# A helical minibinder against a bacterial cupin

A tryptophan on a β-strand is the landmark of this site on a bacterial quercetin dioxygenase-like cupin family protein. Prolines and valines add to its nonpolar surface, and several glutamates, a lysine and an arginine offer polar partners.

Target sequence: MDIRKIDWNSIPWTPVRDGVERKAFSGDGATLALHRLKPGHEPKPHAHENEQIAYILAGTIRFVVGEEEHIIGPGGLLVIPPNIVHWGEVVGDEDVLNLDVFTPRRPEYA

Starting binder sequence: QTELEKEYEYFKAYAERALGYIVEIERILAEHGKQLDPGEYQSMKDDHAAYVVLRGWALRQMEKTIKAMQ

The two are predicted to dock like this:
Amino acid sequence: MDIRKIDWNSIPWTPVRDGVERKAFSGDGATLALHRLKPGHEPKPHAHENEQIAYILAGTIRFVVGEEEHIIGPGGLLVIPPNIVHWGEVVGDEDVLNLDVFTPRRPEYA
Amino acid sequence: QTELEKEYEYFKAYAERALGYIVEIERILAEHGKQLDPGEYQSMKDDHAAYVVLRGWALRQMEKTIKAMQ
């Protein structure tokens, strides 16, 4: 495992779908993904084997995890267990900036 | 028109869009499922299951809203 300095500003944003973009990098054990979500984007439900820790940096998001709804603003954190269906929806008129940590790593992202 | 009626229509729209994706996925799997490689097939099944969950959630919100209108 090599020591690597990562510069978010040198990683380009990649479109995920209309109103949603991502940039990401991986170490050996985890992936960090930064998502930018616009108000009005259509939620896409998904599940994955990775545990996800969502950290909201800006804006307000409604996460629905299984049957539970969680409204989270800046500084808020949520642990999403593996293999549970979840999606997020922007609340209000500000873009959401969401840092996600995945373990184990997600090679399809980075 | 009440805020509850607007909320009901909001969730109804979600349920309808989710059903659209569910039906389209089912059509693709029925027509082309045998031609999909295993990864593509599994990915479509995963999407289908996820939309079923989202639709169920939306329908439950509609039910809660109807009860609140009483």
């Amino acid at each position: 495992m090599d020591i690597r300095k990562i510069d978010w500003n040198s990683i380009p944003w990649t479109p995920v779908r209309d109103g949603v973009e991502r940039k990401a990098f991986s170490g050996d054990g985890a992936t960090l993904a930064l998502h930018r979500l616009k108000p009005g984007h259509e939620p896409k439900p998904h599940a994955h084997e990775n545990e996800q820790i969502a950290y909201i940096l800006a804006g307000t998001i409604r996460f629905v995890v299984g049957e539970e709804e969680h409204i989270i603003g800046p500084g808020g954190l949520l642990v999403i267990p593996p293999n549970i269906v979840h999606w997020g929806e922007v609340v209000g008129d500000e873009d959401v900036l969401n840092l996600d940590v995945f373990t184990p790593r997600r090679p399809e992202y980075a | 028109q009440t805020e509850l009626e607007k909320e009901y229509e909001y969730f109804k729209a979600y349920a309808e869009r989710a059903l659209g994706y569910i039906v389209e996925i089912e059509r693709i799997l029925a027509e082309h499922g045998k031609q999909l490689d295993p990864g593509e097939y599994q990915s479509m099944k995963d999407d289908h299951a996820a939309y079923v969950v989202l639709r169920g959630w939306a329908l439950r919100q509609m039910e809660k809203t109807i009860k609140a209108m009483q």

In the 70-residue binder, helix 1 meets the target's Glu42, Pro43 and Glu89. Helix 2 covers the target's Pro45, Val64, Val85 and Trp87, between salt bridges to Lys44 and Glu67. Each step ranks a variant against the best design so far. All structures and binding outcomes here are computed, and none has been checked by experiment.

## Step 1: A50M and R60H

Binder Ala50 rests on target Pro45, and binder Arg60 pairs with target Glu67. Swapping both is predicted to impair binding severely. No reliable binding mode emerges, perhaps through crowding at the proline, loss of the salt bridge, or both.

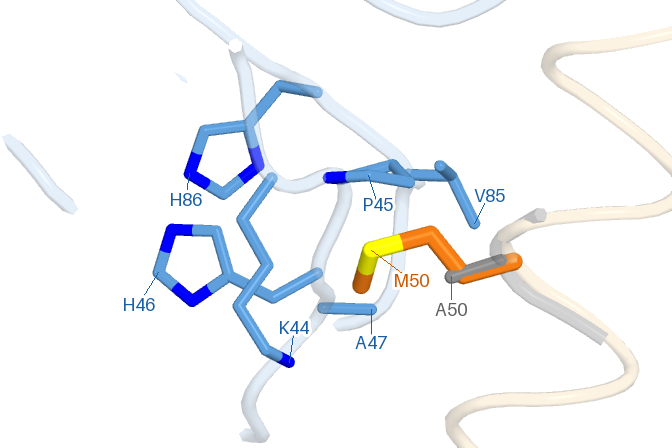
A50M overlaid on the earlier pose near target Pro45 and Val85, with the old side chain gray, the new one orange and target residues blue. These views use one predicted model apiece and draw its polar contacts as dashes; only those that persist from model to model count as bonds in the text.

## Step 2: W57R

Binder Trp57 lies against Val64 and Trp87 on the target's strands. With arginine, the modelled interaction gets much weaker, and the binder's placement becomes uncertain. A flexible, charged side chain probably cannot replace the broad indole face.

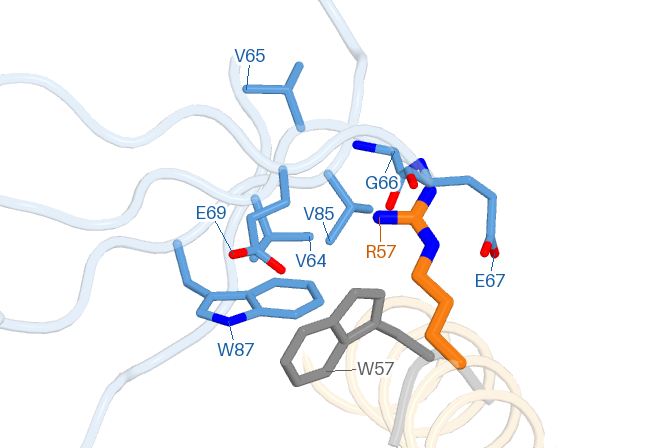
W57R overlaid on the earlier pose beside target Val64 and Trp87.

## Step 3: D47R and R60G

Binder Asp47 and Arg60 form salt bridges with target Lys44 and Glu67, respectively. This variant is a far poorer predicted binder, with no clear docking position. Arginine may repel the lysine, while glycine gives up a charge and may loosen the helix.

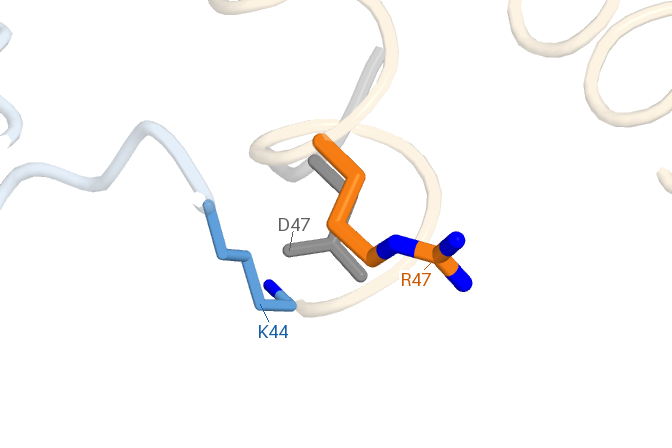
D47R overlaid on the earlier pose beside target Lys44.

## Step 4: A50I

Here binder Ala50, which touches target Pro45, changes alone. Predicted binding suffers greatly, and the complex is poorly defined. The space against this target loop seems to suit a methyl group better than a branched side chain.

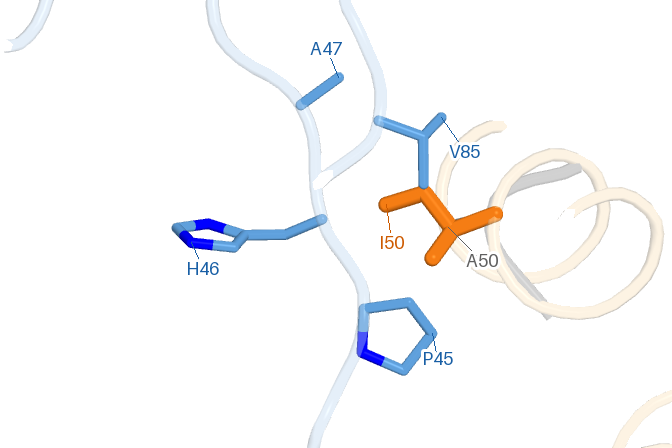
A50I overlaid on the earlier pose near target Pro45 and Val85.

## Step 5: R17K and W57R

Binder Arg17 pairs with target Glu42, while binder Trp57 covers target Val64 and Trp87. The modelled interaction weakens sharply, leaving no dependable arrangement. W57R does this by itself, so we learn little about the lysine.

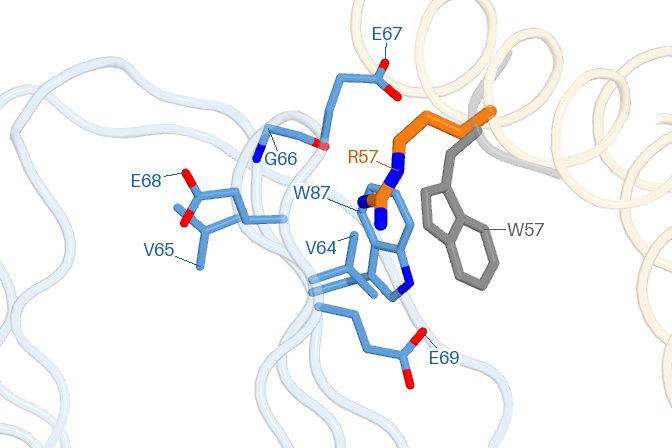
W57R overlaid on the earlier pose among target Val64, Glu67 and Trp87.

## Step 6: A50F and V53S

Binder Ala50 and Val53 meet target Pro45 and Val85, respectively. These swaps give a much poorer predicted binder that cannot be placed reliably. Phenylalanine may crowd the loop, and serine may leave the target valine less covered.

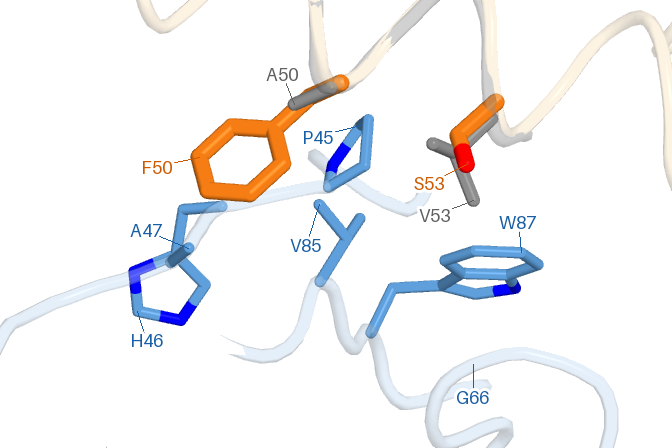
A50F and V53S overlaid on the earlier pose near target Pro45 and Val85.

## Step 7: Y51V and L54Y

Binder Tyr51 and Leu54 share target Pro45, and the leucine also reaches target Trp87. The pair is predicted to impair binding heavily. With the geometry unresolved, either the lost ring at 51 or the added polar bulk at 54 could be responsible.

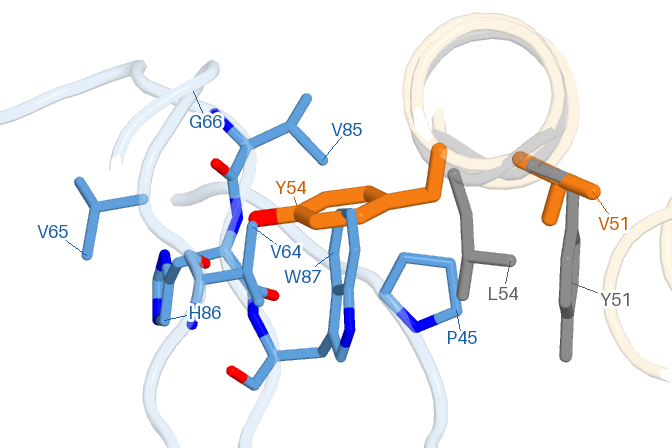
Y51V and L54Y overlaid on the earlier pose near target Pro45 and Trp87.

## Step 8: Y51T

This swap removes only the ring of binder Tyr51, which lies against target Pro45. The modelled interaction becomes far weaker, with no settled orientation. Aromatic rings pack well against proline, and threonine is probably too short to substitute.

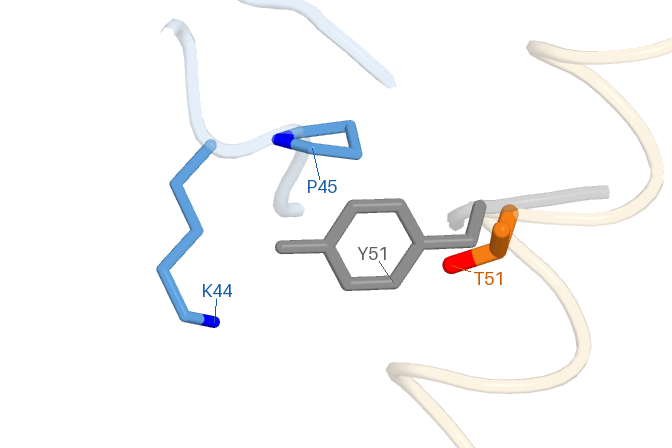
Y51T overlaid on the earlier pose beside target Lys44 and Pro45.

## Step 9: A50W and W57F

Binder Ala50 contacts target Pro45, and binder Trp57 contacts target Val64 and Trp87. The result is a far poorer predicted binder of uncertain placement. Extra bulk at 50 is again suspect, although the smaller ring at 57 may contribute.

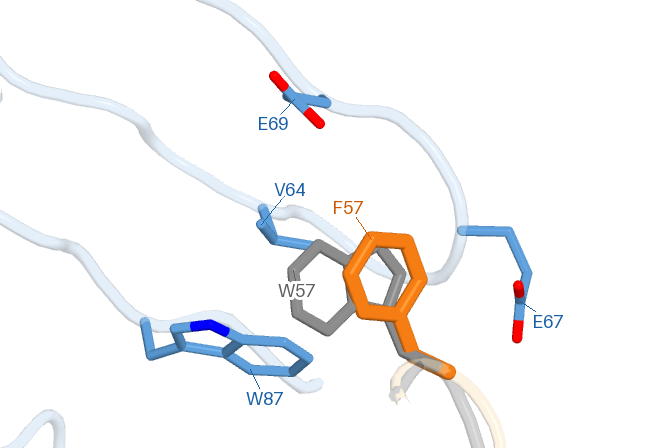
W57F overlaid on the earlier pose near target Val64 and Trp87.

## Step 10: D47R and V53Y

Binder Asp47 pairs with target Lys44, and binder Val53 sits against target Val85. Together the swaps are predicted to impair binding greatly, and no trustworthy contacts can be assigned. Charge repulsion and an oversized ring are both plausible causes.

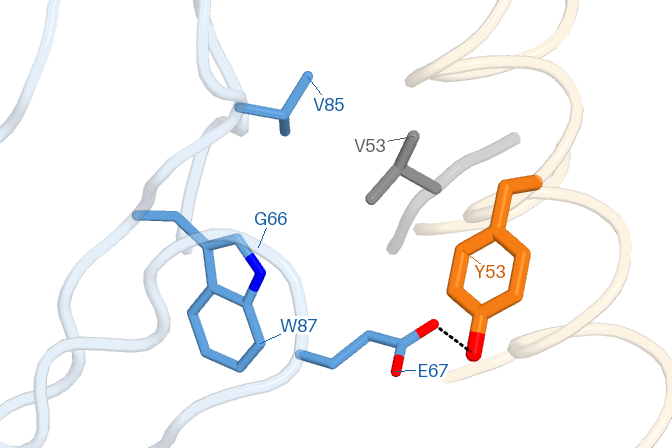
V53Y near target Gly66, Val85 and Trp87.

## Step 11: L54E

Binder Leu54 touches both Pro45 and Trp87 of the target. Glutamate makes the modelled interaction much weaker, and no convincing complex forms. Burying a carboxylate against these rings would likely strip away its water without supplying a countercharge.

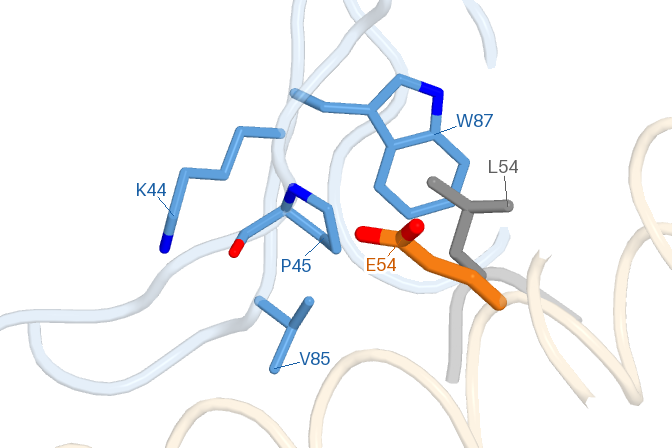
L54E overlaid on the earlier pose beside target Pro45 and Trp87.

## Step 12: L54F

Still working from the starting design, this swap puts phenylalanine where binder Leu54 meets target Pro45 and Trp87. It is predicted to improve binding and becomes the best design so far. Phe54 keeps both partners, suggesting that a nonpolar ring suits this patch.

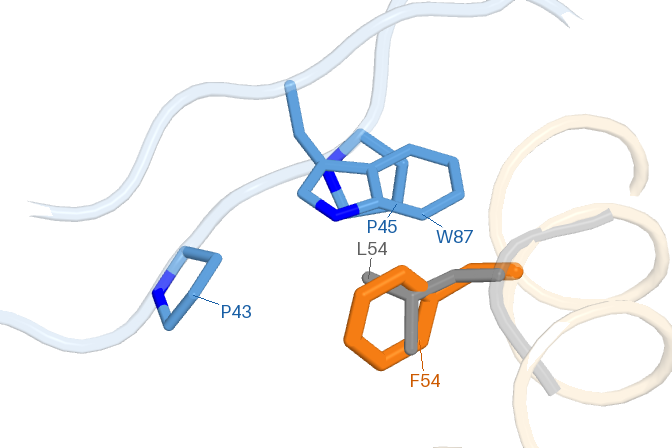
L54F near target Pro43, Pro45 and Trp87.

## Step 13: Y14F and F54A

Binder Tyr14 touches target Pro43 and Glu89, hydrogen-bonding to the latter, while binder Phe54 lies on target Pro45 and Trp87. The modelled interaction gets much stronger, and both swaps carry forward.

Phe14 now rests on target Trp87, and Ala54 retains both neighbours. Binder Tyr10 gains packing against target Arg62, and binder Trp57 against target Glu67 and Glu69, although binder Tyr21 loses its hydrogen bond to target Glu42. A smaller residue at 54 may let Phe14 reach the target tryptophan, but neither swap can be credited alone.

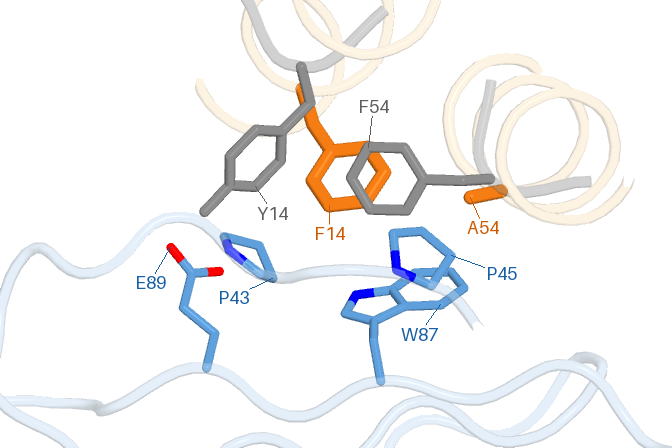
Y14F and F54A among target Pro43, Pro45, Trp87 and Glu89.

## Step 14: F14M and D47R

Binder Phe14 contacts target Trp87, and binder Asp47 pairs with target Lys44. Changing both yields a much poorer predicted binder. Met14 still reaches the tryptophan, but Arg47 has no lasting partner. Binder Trp57 loses target Glu69, while binder Tyr21 regains its bond to target Glu42. The missing salt bridge is a likely cause, though methionine may share the blame.

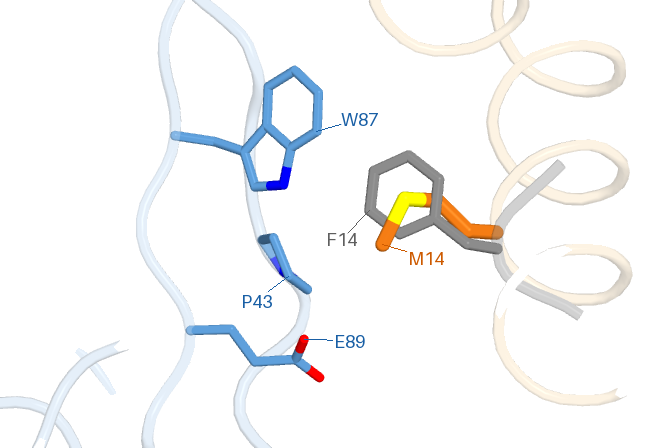
F14M near target Pro43, Trp87 and Glu89.

## Step 15: F11Y and Y21H

Binder Phe11 makes no consistent target contact, and binder Tyr21 leans on target Glu42. This variant is a better predicted binder and takes over as the best design so far.

Tyr11 hydrogen-bonds to target Glu69, and His21 both touches and hydrogen-bonds to target Glu42. Binder Phe14 also picks up target Pro43. Supplying donors to these carboxylates probably helps, though the two contributions cannot be separated.

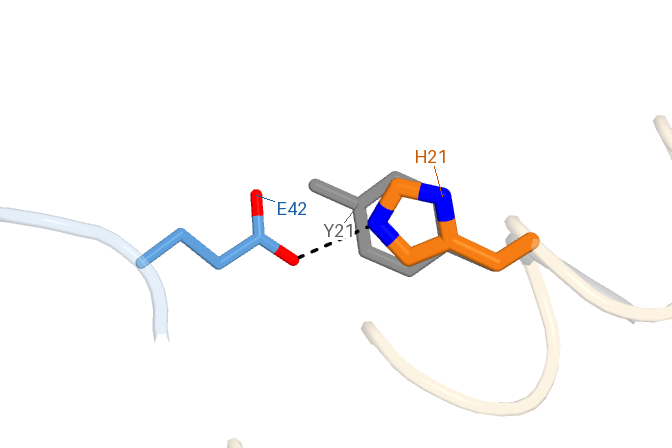
Y21H beside target Glu42.

## Step 16: Y51M and R60E

Binder Tyr51 covers target Pro45, and binder Arg60 bridges to target Glu67. With these swaps, the modelled interaction weakens. Met51 keeps the proline contact, but Glu60 brings a negative charge close to Glu67, which plausibly repels it. Binder Phe14 and Arg17 also lose their packing against target Pro43 and Glu42, respectively.

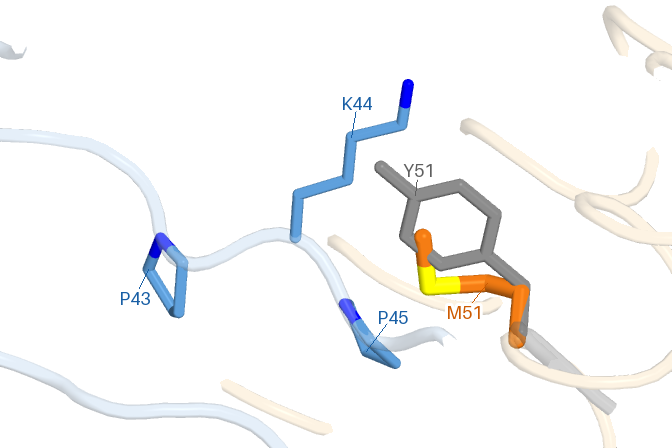
Y51M near target Pro43, Lys44 and Pro45.

## Step 17: R17K and E63K

Binder Arg17 rests against target Glu42, while binder Glu63 has no regular partner on the target. Predicted binding is essentially unchanged, and neither swap is kept. Lys17 only grazes Glu42 and Lys63 stays unengaged, suggesting that neither position contributes much in this design.

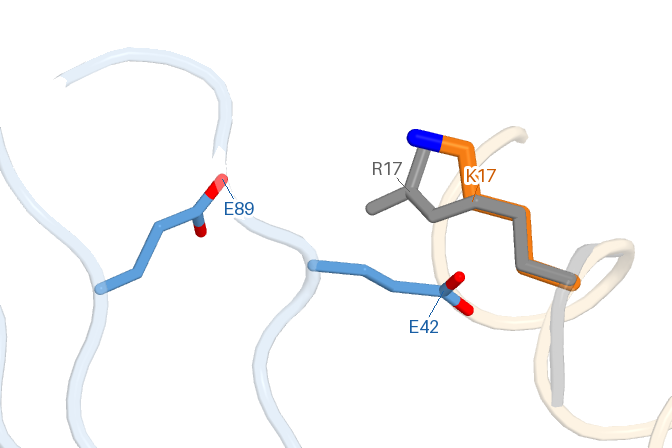
R17K near target Glu42 and Glu89.

## Step 18: F14H and D47W

Binder Phe14 spans target Pro43 and Trp87, and binder Asp47 pairs with target Lys44. The combination is predicted to impair binding. His14 trades its packing for a hydrogen bond to target Glu89, Trp47 lies along the lysine, and binder His21 loses its packing against target Glu42. The new contacts apparently fail to repay the lost packing and charge pairing.

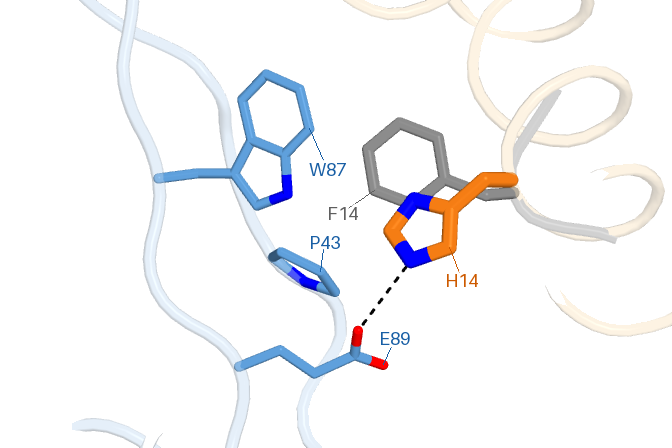
F14H near target Pro43, Trp87 and Glu89.

## What the predictions favor

The best design overall comes from step 15. It carries F11Y, Y14F, Y21H and L54A relative to the start and is a far better predicted binder.

Final binder sequence: QTELEKEYEYYKAFAERALGHIVEIERILAEHGKQLDPGEYQSMKDDHAAYVVARGWALRQMEKTIKAMQ

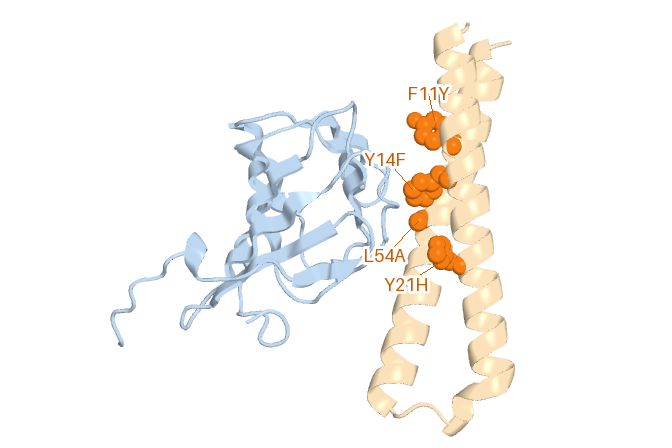
The final complex, with the target pale blue, the binder pale orange and side chains that differ from the start as orange spheres.

On binder helix 2, the predictions favor a largely nonpolar face: small Ala50 and aromatic Tyr51 at target Pro45, Val53 at target Val85, and broad Trp57 across target Val64 and Trp87. Binder position 54 takes nonpolar residues of different sizes, with alanine ranking best when accompanied by Phe14. Binder Asp47 and Arg60 flank this face with charges complementary to target Lys44 and Glu67.

On binder helix 1, they favor Phe14 against target Pro43 and Trp87, supported by hydrogen-bonding rings: Tyr10 for target Arg62 and Glu89, Tyr11 for target Glu69, and His21 for target Glu42.

Single swaps argue against a bulkier residue at binder position 50, a short one at 51, an acid at 54 and arginine at 57. The predictions also favor keeping both flanking salt bridges, although those are only ever changed alongside another residue.